Q: What is the target?

A: The energy transducer TonB from an Acidobacteriota bacterium, possibly just one domain of it.

Q: The target sequence is MKWHQESNTLSVVKFIAPLYPPIAAAARIEGNVIVELVIDSEGKVNSGSAVEGPILLRKASEEAAMRWEFSKSPRQVKERKSRLTFRYILIQPNSGKQDVKPVFKAPSLVEIRYALQEVQI

The starting binder, a 64-residue minibinder, is MSKKSPKAYLKELLRALPELYKEFLKLKDEDPDDEEELEKEFDEAMRRLLELMIEALKAEEEEN

Predicted structure:
Amino acid sequence: MKWHQESNTLSVVKFIAPLYPPIAAAARIEGNVIVELVIDSEGKVNSGSAVEGPILLRKASEEAAMRWEFSKSPRQVKERKSRLTFRYILIQPNSGKQDVKPVFKAPSLVEIRYALQEVQI
Amino acid sequence: MSKKSPKAYLKELLRALPELYKEFLKLKDEDPDDEEELEKEFDEAMRRLLELMIEALKAEEEEN
């Protein structure tokens, strides 16, 4: 299969992971939020709108997406569109991966993790 | 990660209820086209919170 990958390739220069919204974590809401971005020739995000995903997670995703920065357009294209996926997952407190830091998975996915509270039962 | 007592966890869940309702009302006003999906998500969130609170209450009774 052949691809035509020219001129408008976007590279992430700065990403911000949203905080897992505490209300969503308390209610055990997980899922993928897809945000459509409009990016200018300087790599600045001019707009970000969630088009898919749990509604309780959308605002945090949009606010974080507006703070991302991308590479400059090599051909000075004034308006570039891209999609980011913010994947929210709950992880177990005793998993082998105790790192709750977000994980960037190039080119356009950030995984946001929240460790469930272990309750003495 | 430290464990929480069932009572402390229950207080946390109880604090979340009014915040969930406030967020629901705000989103309902902002996007009427998604109202049906929003209501389903709110119902699921409330059900999950109730289940968690019930489990915390059971654990509290066993501690006593």

Where is the site?

A: It spans the target's helical residues I23, A26, A27, I55, L56, R58 and K59, and loop residues including R28, I29, P54, Q92–N94 and Q117–Q120. All structures and binding effects here are computed, not measured. Each design edits the parent, the best binder so far.

Q: The first edits are D34→E/L38→I, in the binder's loop and second helix. The start has no reliable pose, so neither has known contacts. Keep them or drop them?

A: Either way; predicted binding hardly shifts. These conservative swaps leave the pose unresolved, and the start remains the parent.

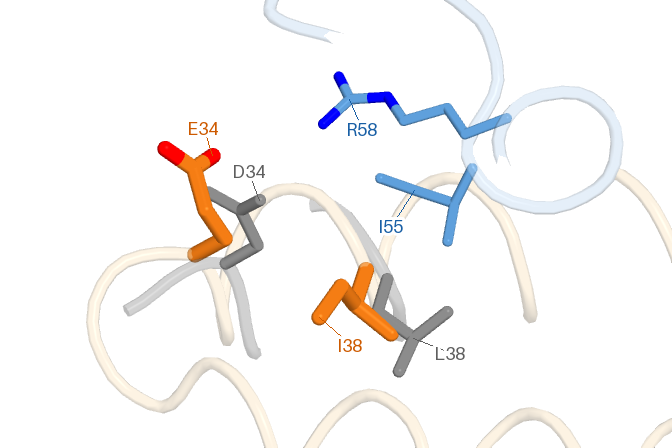
D34→E/L38→I near target I55 and R58, with old side chains gray, new ones orange and target residues blue. The close-ups each come from a single predicted structure, whose polar contacts are dashed; the discussion ignores those that don't recur across predictions.

Q: Tell me if K4→I/L52→Q, in the N-terminal loop and second helix, compromises binding. Again, there are no known contacts.

A: It doesn't; predicted binding strengthens greatly, giving a new parent. I4 packs against target Q117 and V119 and forms backbone hydrogen bonds with target E118 and Q120, much like a strand. Q52 hydrogen-bonds to target A26's backbone and rests on target R28. Either edit, or both, may anchor the pose.

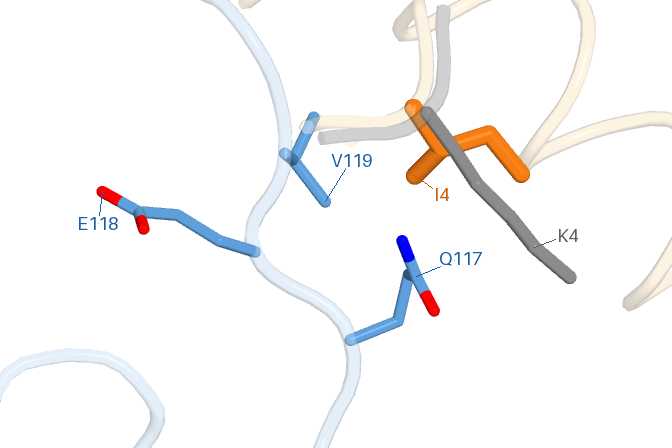
K4→I with target Q117, E118 and V119.

Q: A45, in the second helix, lies against target I29. What's the binding outcome of A45→S?

A: A large predicted reduction, with no dependable pose left. A hydroxyl probably suits this nonpolar contact poorly. A45 stays.

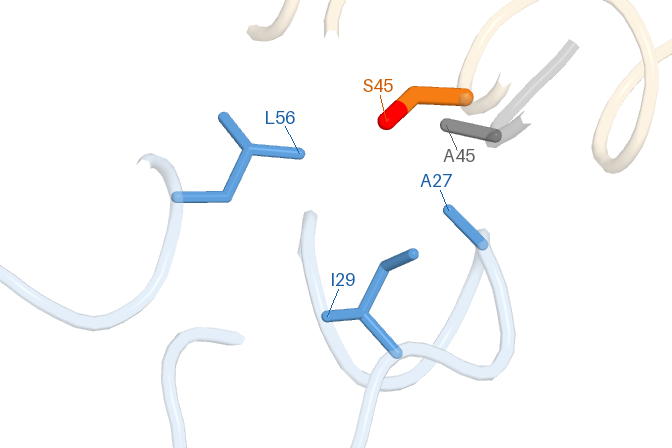
A45→S with target A27, I29 and L56.

Q: Would I4→L/Q52→N hurt the binder's grip? These residues hold target Q117–Q120 and A26/R28, respectively.

A: Yes, modelled binding weakens sharply and the pose becomes uncertain, so both are dropped. Leucine lacks the beta branch that favors an extended backbone, and asparagine may fall short of target A26. Either could be responsible.

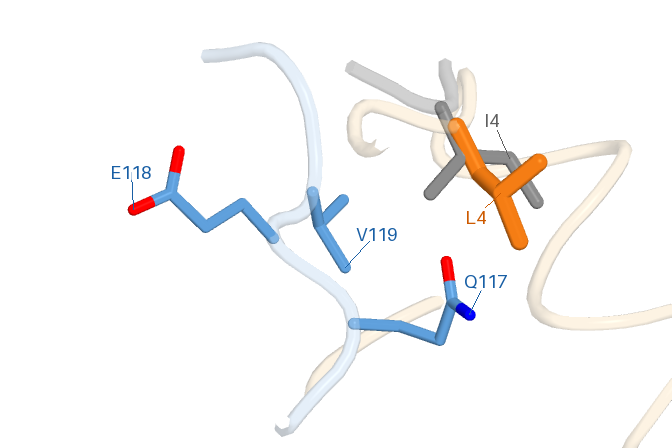
I4→L with target Q117, E118 and V119.

Q: Is binding preserved with S2→R/A59→L? S2 grazes target Q117, and A59, late in the second helix, has no lasting contact.

A: Preserved and improved, by prediction; both carry forward. R2 packs on target Q117 and pairs backbones with target E118. L59 reaches target V119 and I121, and binder E63 also meets I121, though binder P6 leaves target Q120. The gain plausibly comes from covering more of the target's tail.

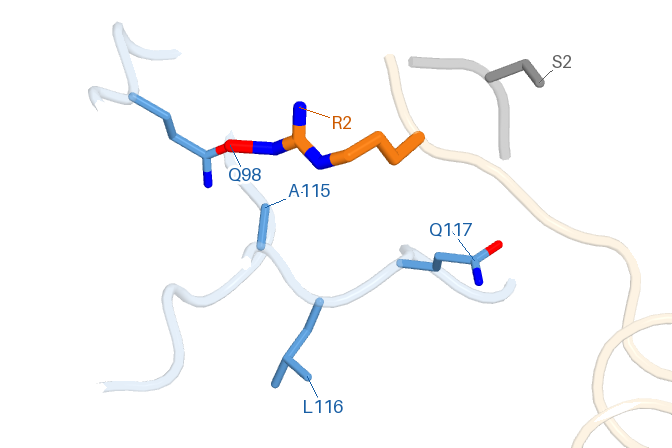
S2→R with target Q98, A115, L116 and Q117.

Q: K3 touches target E118 and Q120; Y9, in the first helix, hydrogen-bonds to target R28 and packs on target V119. Quick check on K3→E/Y9→I: gain, loss, or wash?

A: A heavy predicted loss, with no clear pose, so the parent stands. Isoleucine cannot make tyrosine's hydrogen bond, and glutamate may repel target E118.

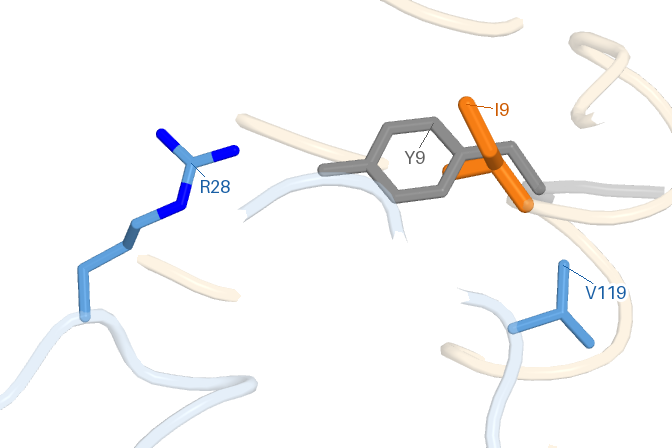
Y9→I with target R28 and V119.

Q: Would you keep I4→T/A45→L? I4 lies along target Q117–Q120, and A45 against target I29.

A: Drop it; predicted binding suffers badly and no pose is convincing. Threonine keeps the branch but offers less nonpolar surface, while leucine may crowd target I29. The two effects can't be separated.

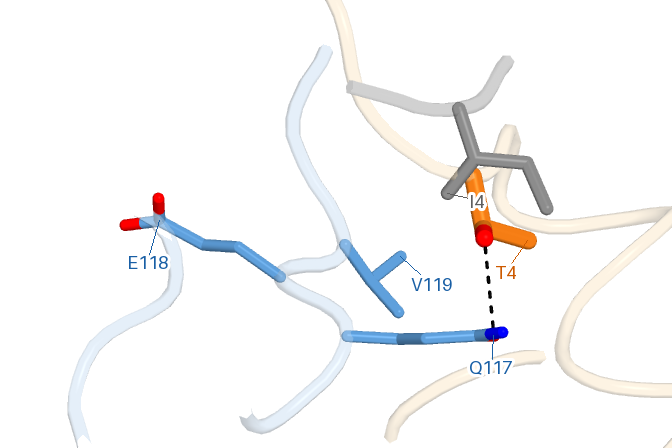
I4→T with target Q117, E118 and V119.

Q: Does M1→Q/D34→L compromise binding? M1 brushes target N94 and E118, and D34 brushes target R58.

A: No, computed binding strengthens, and this becomes the parent. Q1 has no steady partner here, while L34 packs on target I55. That hydrophobic contact is the likelier cause, though neither edit appears alone.

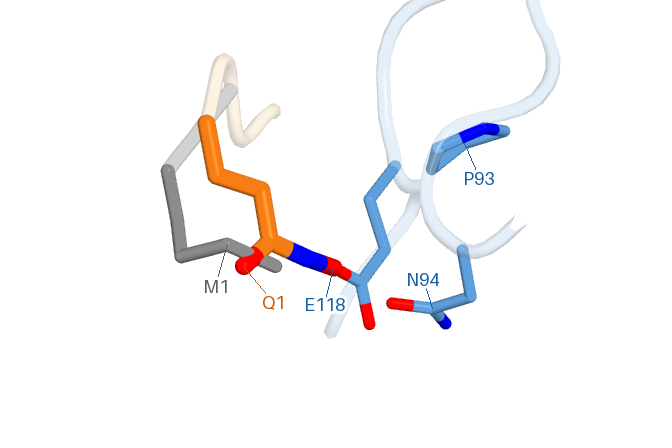
M1→Q with target P93, N94 and E118.

Q: L20, in the first helix, packs on target I23, and L59 on target V119 and I121. What comes of L20→E/L59→W?

A: A steep reduction in predicted binding, without a trustworthy pose. Both leucines stay. Burying a charge against target I23 is probably costly, and tryptophan may be too large.

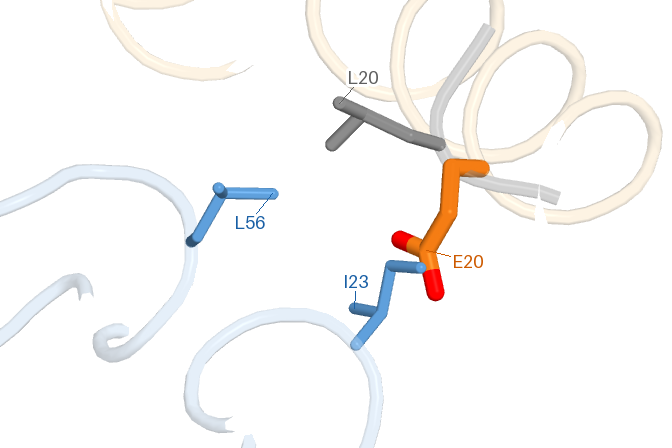
L20→E, laid onto the parent's pose, with target I23 and L56.

Q: E41, in the second helix, packs on target P54 and I55 and hydrogen-bonds to the backbone of target I55 and L56. A45 touches target I29. Would E41→V/A45→W hurt the grip?

A: Yes, it is expected to weaken greatly, and the pose dissolves, so neither is kept. Valine cannot accept those hydrogen bonds, and tryptophan probably overfills alanine's space.

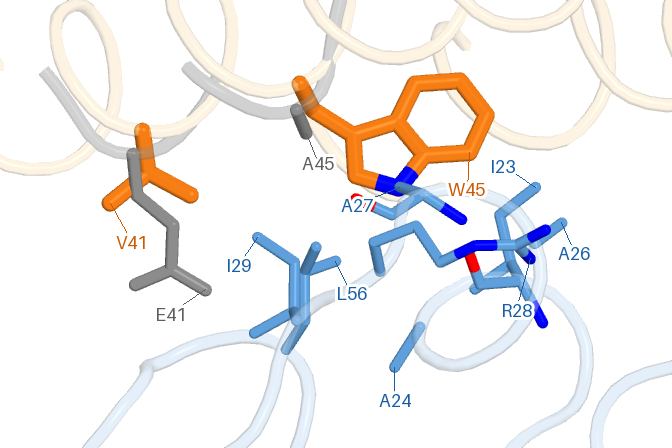
E41→V/A45→W, laid onto the parent's pose, with target I23, A24, A26–I29 and L56.

Q: Is binding preserved with K3→E/L27→E? K3 touches target E118 and Q120, and L27, in the first helix, touches target I55.

A: No, predicted binding is much reduced, and the parent stands. E3 still touches target Q120 but sits near the like charge of target E118. E27 still meets target I55, now setting a charge against a hydrophobic side chain. Both mismatches may contribute.

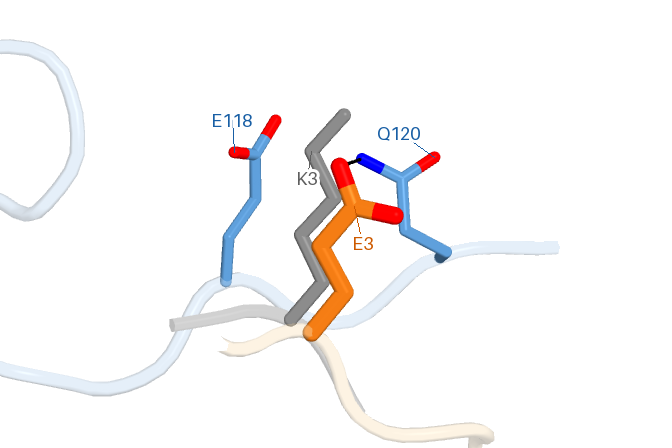
K3→E with target E118 and Q120.

Q: L27 packs on target I55, and L49, in the second helix, on target A26. L27→E/L49→F: gain, loss, or wash?

A: A large modelled loss; both are dropped. E27 stays on target I55, F49 covers target A26 and A27, and binder L20 gains A27. However, binder R48 stops packing on A27, and binder E12 loses its hydrogen bond to target Q117. L27→E is shared with the previous design, making it suspect, though unproven.

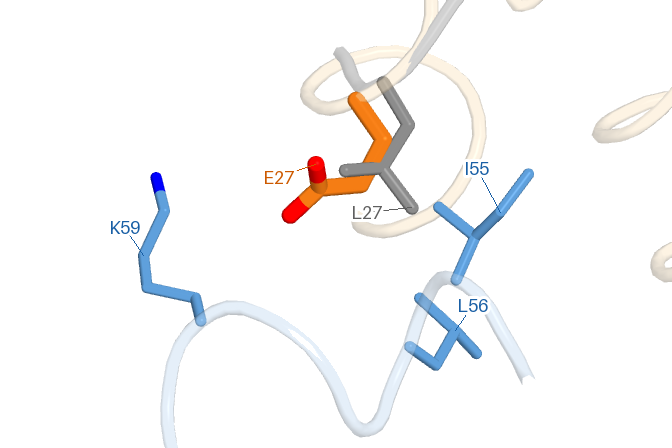
L27→E with target I55, L56 and K59.

Q: R48, in the second helix, packs on target A27 and R28 and hydrogen-bonds to the latter's backbone. Keep R48→N or drop it?

A: Keep it; predicted binding improves, making it the parent. N48 retains that packing but bonds to target A27's backbone instead. Binder E44 gains target I29, while binder E63 leaves target I121. The short, neutral amide probably fits more closely and avoids a positive charge beside target R28.

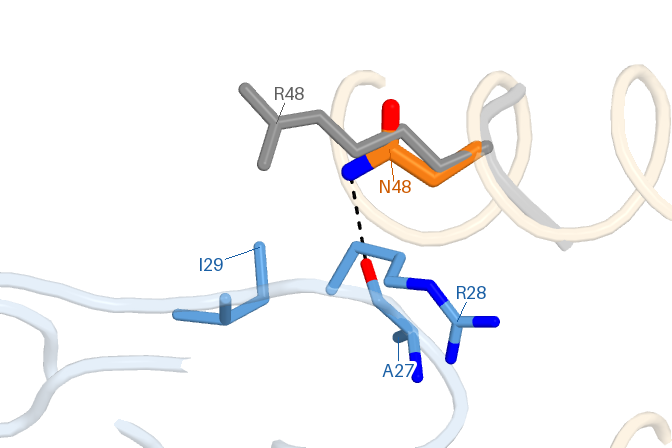
R48→N with target A27, R28 and I29.

Q: Tell me if K3→R/D31→S compromises binding. K3 rests on target E118; loop residue D31 has no regular partner.

A: No, predicted binding is intact but no better, so the parent stays. R3 touches target E118 and Q120, binder E63 regains target I121, and S31 remains unengaged. Conserving the positive charge likely explains the tolerance.

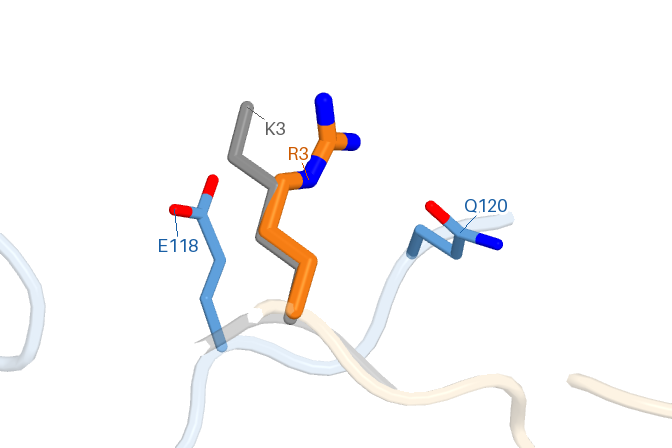
K3→R with target E118 and Q120.

Q: What's the outcome of L59→F/E63→Q? L59 now touches target V119, and E63, near the binder's end, nothing consistently.

A: No meaningful predicted shift, and no new parent. F59 packs on target V119 and I121, and Q63 on I121. These extra contacts at the edge apparently add little.

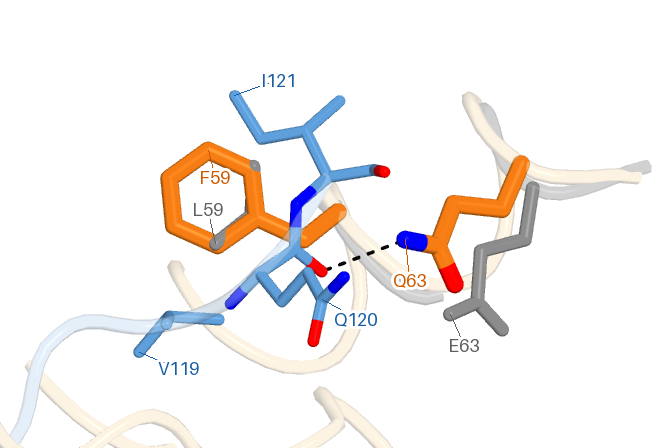
L59→F/E63→Q with target V119, Q120 and I121.

Q: Would K3→R alone hurt the grip, given K3's contact with target E118?

A: No, binding is expected to hold steady, and K3 stays. R3 forms a salt bridge with target E118, and binder R2 packs on target Q117. An exposed salt bridge may gain little over contact with water.

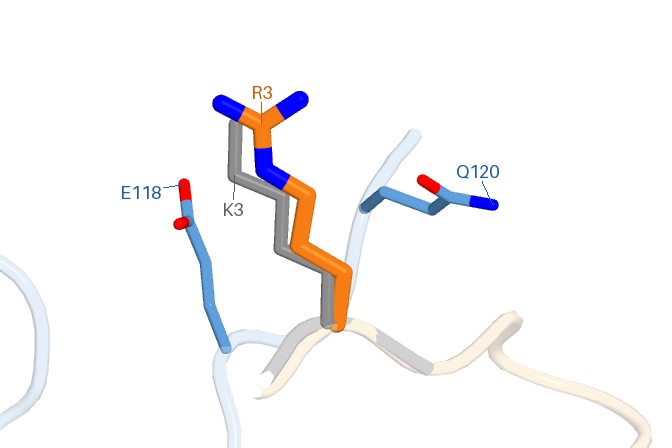
K3→R with target E118 and Q120.

Q: Is binding preserved with Q1→E/A16→E? In this parent Q1 rests on target P93, and A16, in the first helix, skims target I23 and A26.

A: No, the prediction is reduced binding, so both are dropped. E1 has no stable contact and E16 packs on target A26. Binder E63 gains target I121, but binder E12 loses its bond to target Q117. A charge may be unwelcome on the nonpolar patch around target A26.

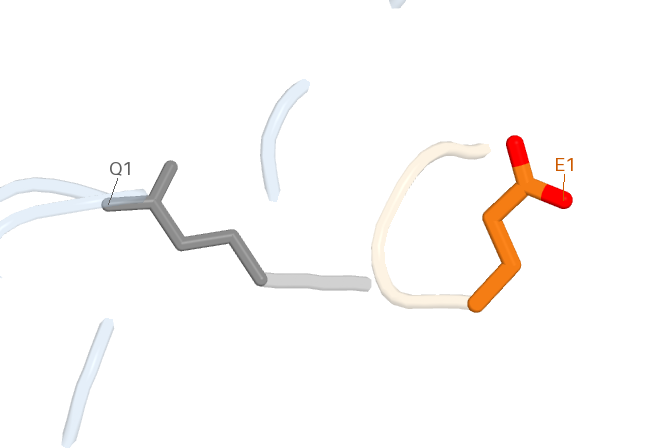
Q1→E, with the old binder laid onto the new pose and no target residue near enough to draw.

Q: E37, in the second helix, packs on target I55 and salt-bridges target R58. N48 touches target A27 and R28 and bonds to A27's backbone. E37→Q/N48→Q: gain, loss, or wash?

A: A predicted loss; the parent stands. Both glutamines keep the packing, but the salt bridge and hydrogen bond disappear. Binder E44 and A45 also leave target I29, though binder E63 gains target I121. Either missing polar contact could explain the decline.

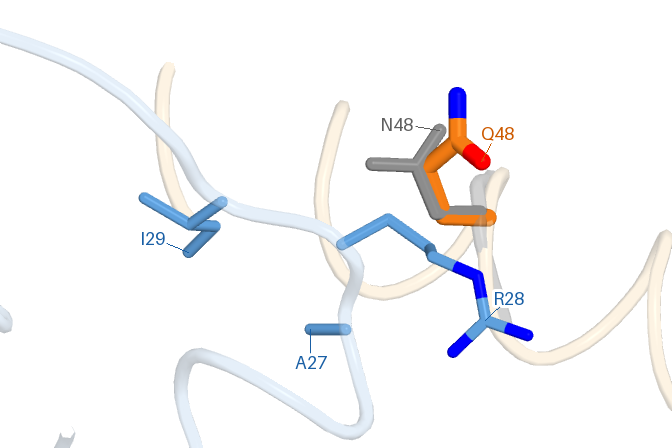
N48→Q with target A27, R28 and I29.

Q: Which design is best overall?

A: The one carrying M1→Q/S2→R/K4→I/D34→L/R48→N/L52→Q/A59→L, with a well-defined modelled interface and far better predicted binding than the start.

Its sequence is QRKISPKAYLKELLRALPELYKEFLKLKDEDPDLEEELEKEFDEAMRNLLEQMIEALKLEEEEN

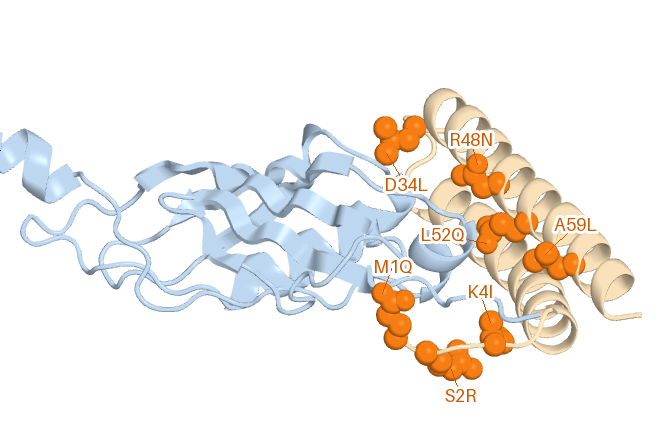
The final complex, with the target pale blue, the binder pale orange and side chains differing from the start as orange spheres.

Q: What does this target want from a binder?

A: The predictions favor an N-terminal segment pairing backbones with target E118 and Q120, with isoleucine at binder position 4 and lysine or arginine at 3. Binder Y9 links target R28 and V119, and leucine or phenylalanine at 59 covers V119.

They favor leucines at binder 20, against target I23, and at 27 and 34, against target I55, with a small alanine at 45 beside target I29. Binder E41, N48 and Q52 supply hydrogen bonds to exposed target backbone, and binder E37 pairs with target R58.

They suggest avoiding acids near target E118 or the nonpolar patches, polar or bulky residues at binder 45, and length changes in side chains that bond to target backbone. Most of this comes from paired edits, so only the effects of A45→S, R48→N and K3→R are isolated.